The target was a DUF3574 domain-containing protein from Pantoea.

Target sequence: MMMSDLFRTPYKSFCSLVALLLLAGCQTAPARLQPIPQHNAPVALCGAGEMMMQTTLWLSAVPEREWQPFLREELMPHFGDTLTSYDAAGKGEARRVVVLLYPPDVAFSAVIERARDRYRTRFNAKTTTRIDTLVCAAVR

Starting minibinder sequence: GESEFAGISEKQRRAFKVFFDALREQNGGDEAATREAFMDHLRQFLPDSSEDDLRDLLRRVLQ

Co-folded model of the target and the binder:
């Protein structure tokens, strides 16, 4: 005599109901129209930052009494808080290094070239090397 | 097909152009040397982009 069918839900039937729910797990509320595919998405180049020029200058060292006024007068007014300078010690030559971070605008490049020319002529500097790269920068 | 740079904004294009022009001046106007230097920088700046896409970016920058 078969046992009560009323109290036994076959474990297979429960699995079928769970599988059906999983298969019907698609959303039921398309509140807006379905997304329309876009062929051309905007290009994301710098996620959390902005595209910036980074210029590094290597300058033959001059005494502090000449260096500090030059830095303050020729570079600091144009680059604000995104100017970093440090001294580099090497065998045979001391150098001043300046790192400038700025929006890619020709006006900033012109300021840099004027400063390099003035440094070279004012101090008879052997080295006024400029190195440029493009970076993503989060300045704030 | 379309490169990943097909949707580059005018602001982005101008930024790359400023950088390209700085390289051109540093290379004394030598276009071949400038393009090579620019491509070297793009490979570092966009290390996940294919060579073909980077060359397409260069073409768009110089239009």
């Amino acid at each position: 005599m078969m046992m009560s069918d009323l109290f036994r839900t076959p474990y297979k039937s429960f699995c079928s109901l769970v599988a059906l729910l999983l298969l019907a797990g698609c959303q039921t509320a398309p509140a807006r129209l379905q997304p329309i595919p876009q062929h051309n998405a905007p290009v994301a180049l710098c996620g959390a930052g902005e595209m910036m020029m980074q210029t590094t200058l290597w300058l033959s060292a001059v005494p502090e009494r000449e260096w500090q006024p030059f830095l303050r007068e020729e570079l600091m007014p144009h680059f604000g808080d995104t100017l970093t300078s440090y001294d580099a010690a090497g065998k045979g030559e001391a150098r001043r290094v300046v790192v400038l971070l700025y929006p890619p605008d020709v006006a900033f490049s012109a300021v840099i070239e004027r400063a390099r020319d003035r440094y070279r002529t004012r101090f008879n500097a052997k080295t006024t090397t400029r190195i440029d790269t493009l970076v993503c920068a989060a300045v704030r | 097909g379309e490169s990943e740079f097909a949707g580059i904004s005018e602001k982005q294009r101008r930024a790359f152009k400023v950088f390209f022009d700085a390289l051109r001046e540093q290379n004394g106007g030598d276009e071949a040397a400038t393009r090579e230097a620019f491509m070297d920088h793009l490979r570092q700046f966009l290390p996940d982009s294919s060579e073909d896409d980077l060359r397409d970016l260069l073409r768009r920058v110089l239009q």

None of these binders was made or tested, and every structure and effect on binding is a computed prediction.

The first step made the edits F19A/F45D in the binder, and the predicted outcome for binding was a large decline. Binder F19, on helix 1, had rested against target M53, D132, T133 and L134, while F45, on helix 2, had covered target C46, M51, L134, V135 and C136. The variant could not be placed reliably on the target. Removing both rings and bringing a charge to a mostly nonpolar patch probably stripped the interface of its core. The starting design remained the incumbent, the best so far.

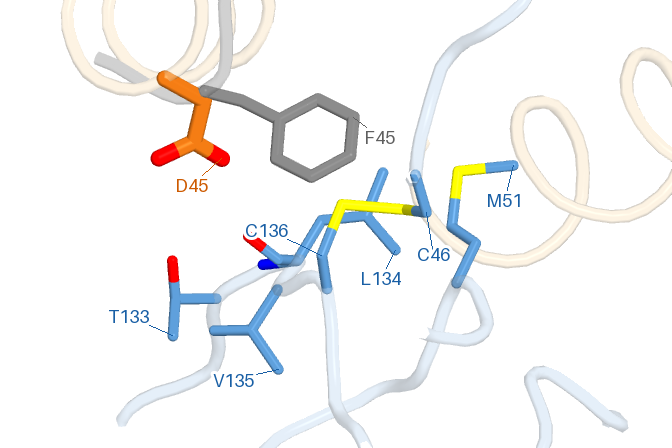
F45D overlaid on the earlier pose, with the old side chain gray, the new one orange, and target C46, M51 and T133 to C136 blue. Dashes in these pictures mark polar contacts in a single prediction; the discussion ignores those that don't recur across predictions.

For the Q12R/A15L variant of step 2, the predicted strength of binding shrank sharply. On helix 1, binder Q12 had hydrogen-bonded to the backbone of target V43 and leaned on target L45, and binder A15 had sat against target P104. No trustworthy pose emerged. Arginine may have failed to reproduce the amide's hydrogen bond, or leucine may have crowded a spot suited to a methyl group.

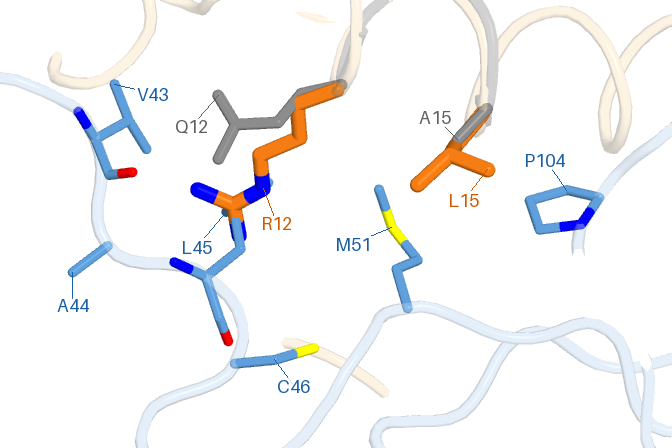
Q12R/A15L overlaid on the earlier pose, with target V43 to C46, M51 and P104.

In the presence of F5T/Q12M, at step 3, modelled binding appeared greatly diminished. Both edits affected contacts with target V43, which had met the ring of binder loop residue F5 as well as the amide of Q12. Threonine offers much less nonpolar surface than phenylalanine, and methionine resembles glutamine in size but lacks the amide. Either loss could explain why the variant found no dependable pose.

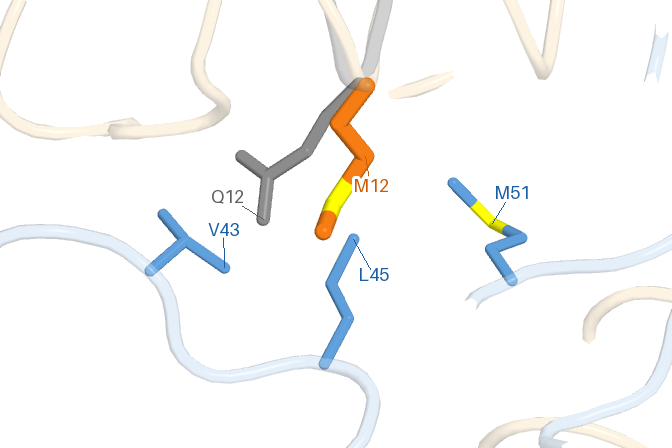
Q12M superimposed on the earlier pose, beside target V43, L45 and M51.

In the Q12I/A22V variant of step 4, the computed association with the target was far weaker than in the incumbent. Binder A22, on helix 1, had only grazed target M53 and D132, so it had little contact to lose. Isoleucine at position 12 could not supply the side-chain hydrogen bond to target V43, making it the likelier cause, although the pose was too uncertain to check.

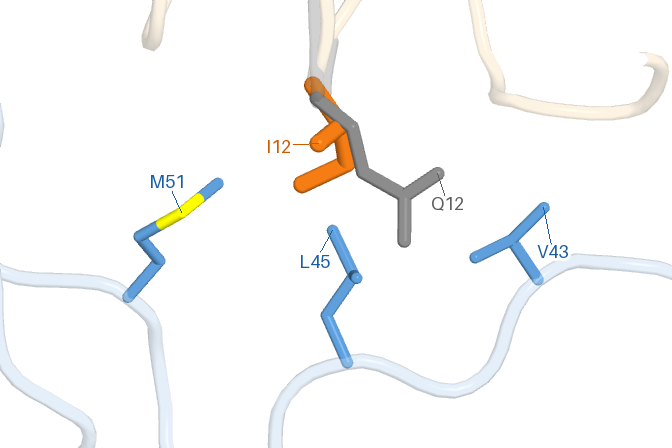
Q12I laid onto the earlier pose, with target V43, L45 and M51.

Step 5, Q12D/L46F, was classified by prediction as strongly affinity-reducing. Binder Q12 and the loop residue L46 had both touched target L45, and the variant's placement was unresolved. Aspartate is shorter than glutamine, and its charged side chain cannot donate a hydrogen bond, so polarity alone may not suffice at position 12. The bulkier ring at position 46 could also have interfered.

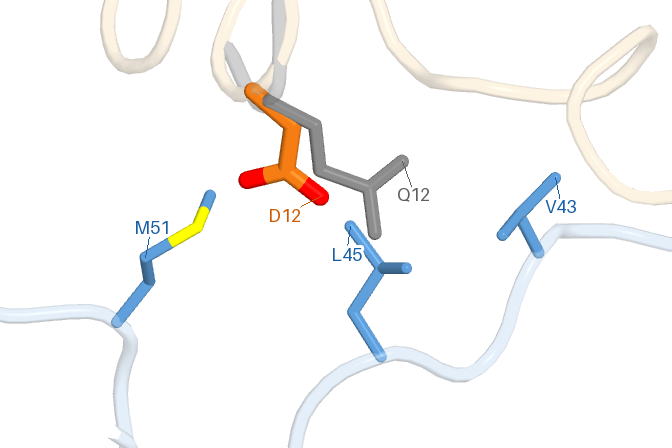
Q12D overlaid on the earlier pose, near target V43, L45 and M51.

Step 6 introduced E2P/E4R into the binder's N-terminal loop, and the predicted outcome was a large improvement in binding. Binder E4 had merely brushed target V43, whereas R4 hydrogen-bonded to the backbone of target A44. Position 2 had no consistent contact before or after. Elsewhere, binder Q12 gained contact with target P42, and binder F19 lost target M53.

Arginine's long side chain is well suited to reaching a backbone carbonyl, and proline may have stiffened the loop. Removing two negative charges might also have mattered, so neither edit could take sole credit. Both were carried forward in the new incumbent.

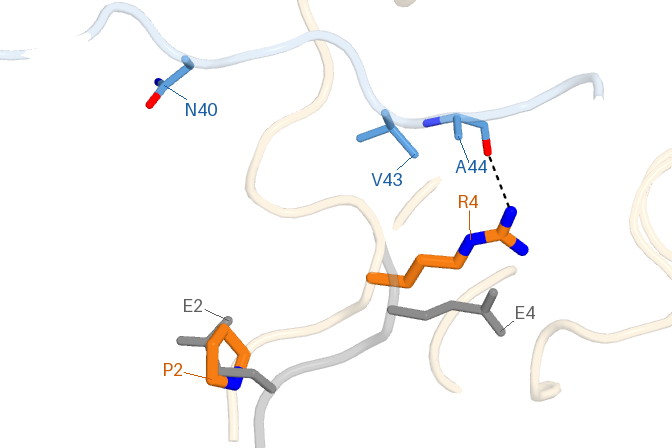
E2P/E4R, shown with target N40, V43 and A44.

For P2E/R4Q, at step 7, the expected strength of binding shrank. The restored binder E2 skimmed target H39, and Q4 only brushed target V43, giving up the hydrogen bond to target A44. This suggested that simply removing the negative charge at position 4 did not match what proline and arginine offered together.

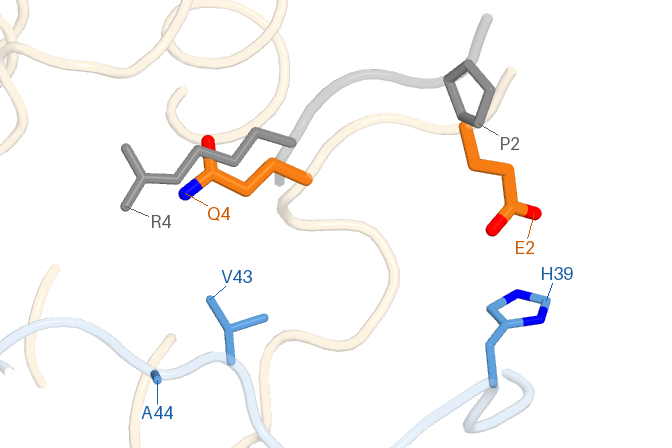
P2E/R4Q, shown with target H39, V43 and A44.

With R4A/L46Q present, at step 8, binding appeared diminished in the prediction. Binder A4 lost the hydrogen bond to target A44. Binder Q46 formed one to the backbone of target L45, a residue that the incumbent's leucine hardly reached, and binder F19 regained target M53. These new contacts apparently did not repay the loss of arginine, leucine or both. An added hydrogen bond need not be a net gain, since its partners must first shed water.

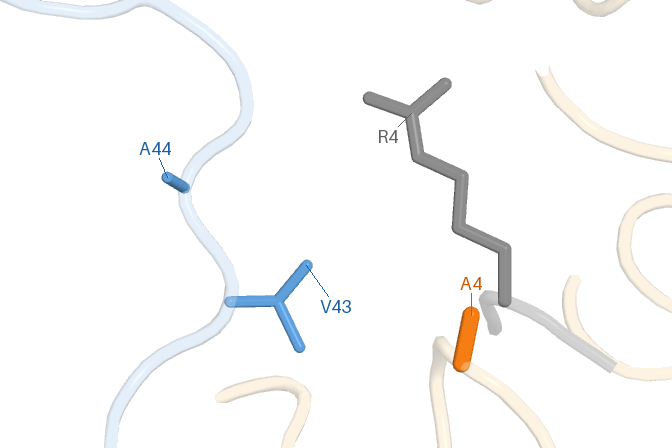
R4A, beside target V43 and A44.

In the V18I/F19Y variant of step 9, the modelled hold on the target was weaker than in the incumbent. Binder I18, on helix 1, touched target P104 and D105 just as valine had. Binder Y19 kept target T133 and L134 but exchanged D132 for M53.

The effects spread along the binder. Its A22 reached target D132, and its H41, on helix 2, moved from target T133 to L134, hydrogen-bonding to the backbone there. Its R4 lost the bond to target A44, and its Q12 lost target P42. Small additions of bulk may have nudged the whole binder into a poorer fit.

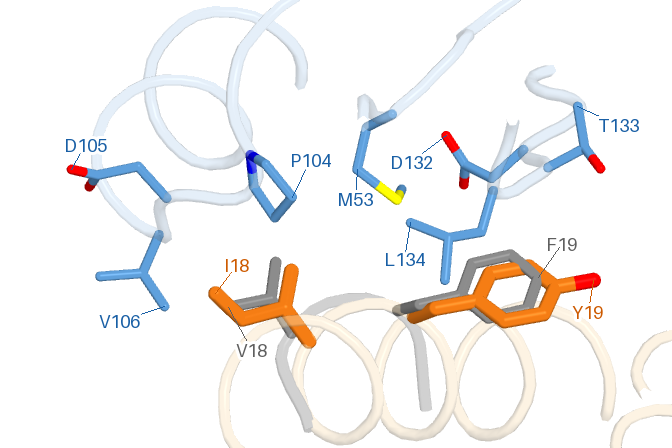
V18I/F19Y, with target M53, P104 to V106 and D132 to L134.

The prediction classed step 10, A15M/F19P, as strongly affinity-reducing. No credible pose was obtained. Proline removed the ring that had lain across target D132, T133 and L134, and probably distorted helix 1, since it lacks the backbone NH that a helix uses. Methionine may also have been too large for the place beside target P104.

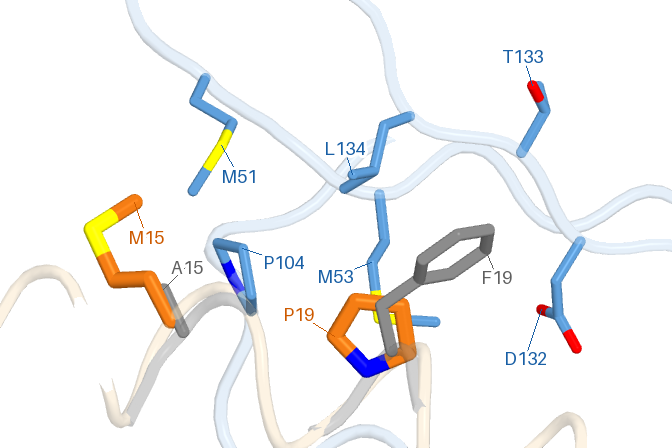
A15M/F19P overlaid on the earlier pose, with target M51, M53, P104 and D132 to L134.

Step 11 made the edits A22G/F45I, and the computed result was a steep decline in binding. Binder A22 had lain at the fringe of target M53, R130 and D132, while binder F45 had spanned target C46, M51 and L134 to C136. The new contacts could not be established. Isoleucine probably could not replace the broad face of the ring, and glycine may have loosened helix 1.

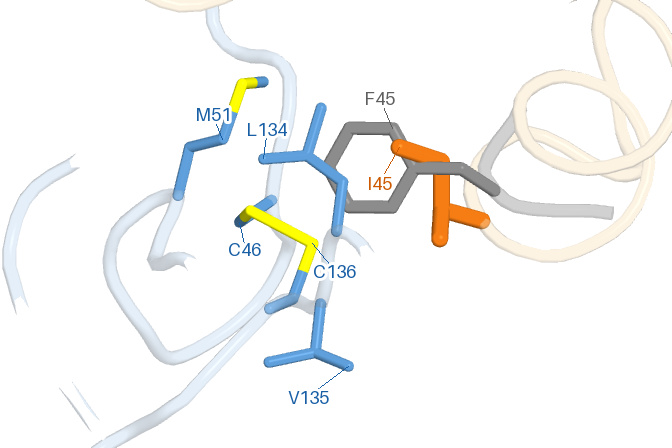
F45I, with target C46, M51, L134, V135 and C136.

For the A22I/H41F variant of step 12, the predicted strength of binding grew. Binder I22 settled against target M53, S109 and D132, where alanine had made only glancing contact. Binder F41 lay against target L134, whereas histidine had met T133. Binder Q12 and A15 both gained target M51, and binder F19 recovered target M53. Binder E25 also no longer sat close to the like charge of target E113.

Fuller nonpolar coverage of the target's strands was a plausible cause, though neither edit was tried alone. Binder Q12 lost target P42, and binder R4 lost its hydrogen bond to target A44, so that bond was apparently dispensable here. The variant became the incumbent, adding A22I/H41F to E2P/E4R.

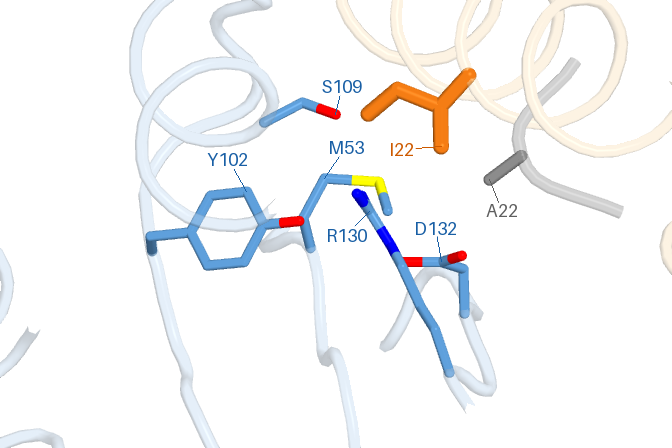
A22I, with target M53, Y102, S109, R130 and D132.

In the presence of Q12F/I22H, at step 13, computed binding appeared much diminished. Binder F12 still touched target L45 and M51 but lacked the hydrogen bond to V43. Binder H22 left target M53 and S109, met R130 and hydrogen-bonded to D132. Binder V18 lost target D105, and binder Q26 lost target E113 and R130, although binder F45 picked up target M51. The result again fitted a need for the amide at position 12, but the lost packing at position 22 could have contributed too.

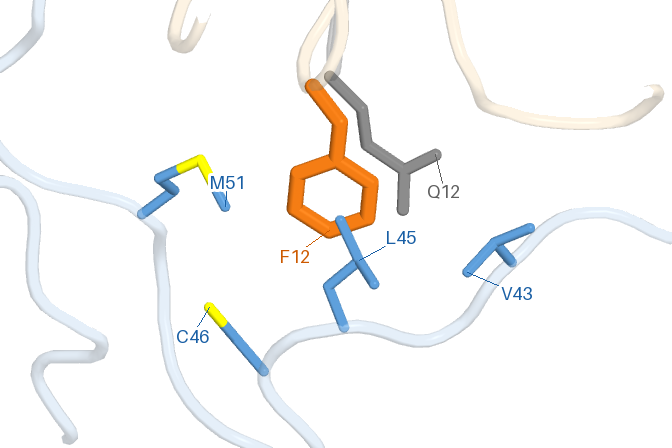
Q12F, with target V43, L45, C46 and M51.

In the F45W/L46R variant of step 14, the association was predicted to be far weaker than in the incumbent. There, binder F45 rested on target C136, and binder L46 just skimmed target L45. The variant had no well-defined position on the target. Tryptophan may have been too large despite being aromatic, or arginine may have been poorly tolerated beside a nonpolar patch.

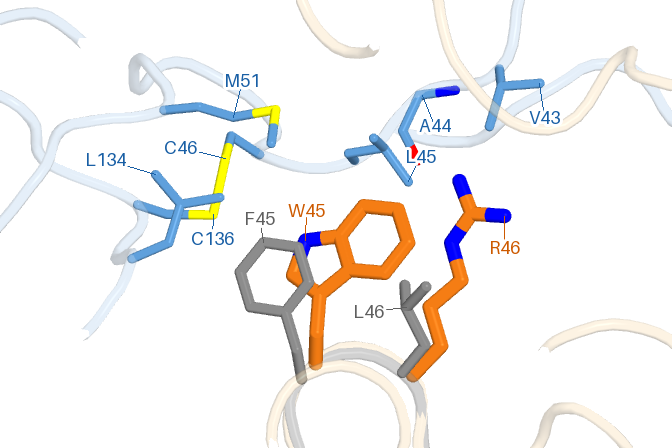
F45W/L46R laid onto the earlier pose, with target V43 to C46, M51, L134 and C136.

Step 15, G7K/Q26W, was predicted to be strongly affinity-reducing. Binder K7, in the N-terminal loop, only grazed target N40 to V43, as glycine had. Binder Q26, on helix 1, had hydrogen-bonded to target E113 and leaned on R130, while W26 kept target R130 and bonded to D132 instead. Binder I22 lost target D132, and binder F45 gained target M51. These modest shifts did not explain so large a drop.

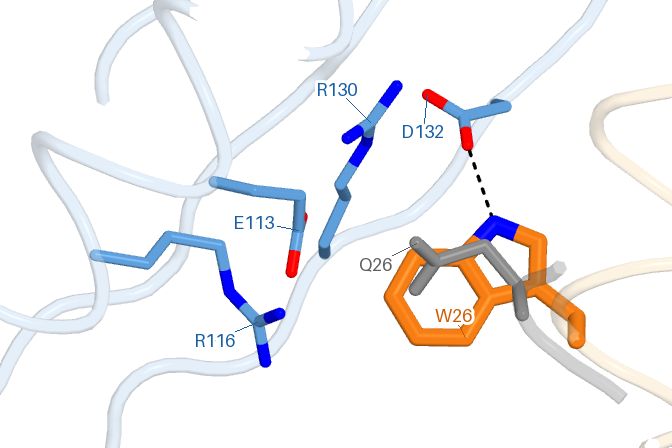
Q26W, with target E113, R116, R130 and D132.

Step 16 brought in F19R/Q26L, and the modelled outcome for binding was a large decline. Binder R19 kept target M53 and formed a salt bridge with D132, but abandoned T133 and L134. Binder L26 touched target E113 without a hydrogen bond and lost R130. Binder I22 lost target M53 and D132, and binder F45 shifted from target C136 to M51. The salt bridge apparently could not compensate for the lost packing and hydrogen bond.

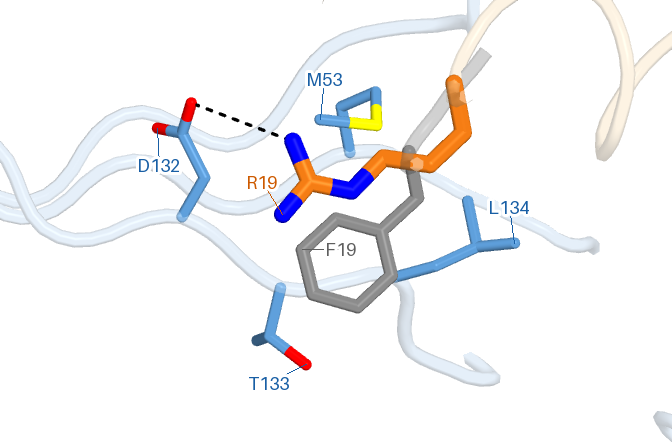
F19R, with target M53, D132, T133 and L134.

The best design overall was the incumbent from step 12, which carried E2P/E4R/A22I/H41F. It was predicted to bind far better than the starting design, and its interface was modelled with confidence.

Final sequence: GPSRFAGISEKQRRAFKVFFDILREQNGGDEAATREAFMDFLRQFLPDSSEDDLRDLLRRVLQ

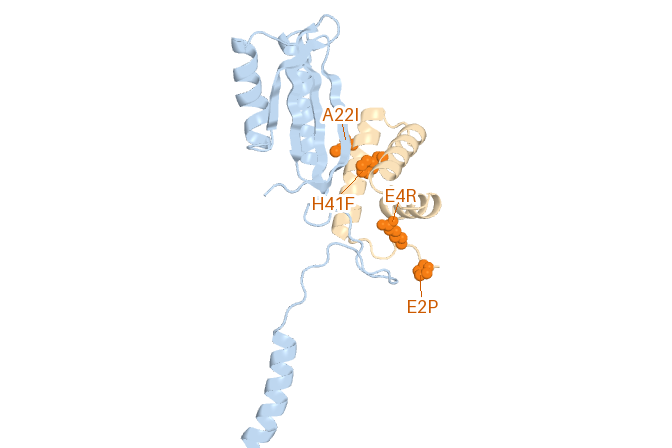
The whole final complex, with the target pale blue, the binder pale orange, and the side chains that differ from the start as orange spheres.

The predictions favored a binder that covered the target's strand residues M51, M53, L134 and C136 with nonpolar side chains. Phenylalanines at binder positions 16, 19, 41 and 45 and isoleucine at 22 did this work, while the smaller A15 and V18 fitted against target P104. Binder glutamines supplied hydrogen bonds, Q12 to the backbone of target V43 and Q26 to target E113. In the binder's N-terminal loop, P2 and R4 were favored together over glutamates, and in the final model P2 lay against target H39 and F5 against target V43.

The predictions disfavored every variant that replaced binder Q12, F19, F45 or Q26, even with another aromatic ring, and both variants that enlarged A15. They also argued against trading nonpolar packing for a polar contact with target D132. Because the edits always came in pairs and binder F16 was never varied, the preference at any single position remained an inference. Overall, they favored keeping the aromatic core and the glutamines while extending nonpolar contact along the target's strands.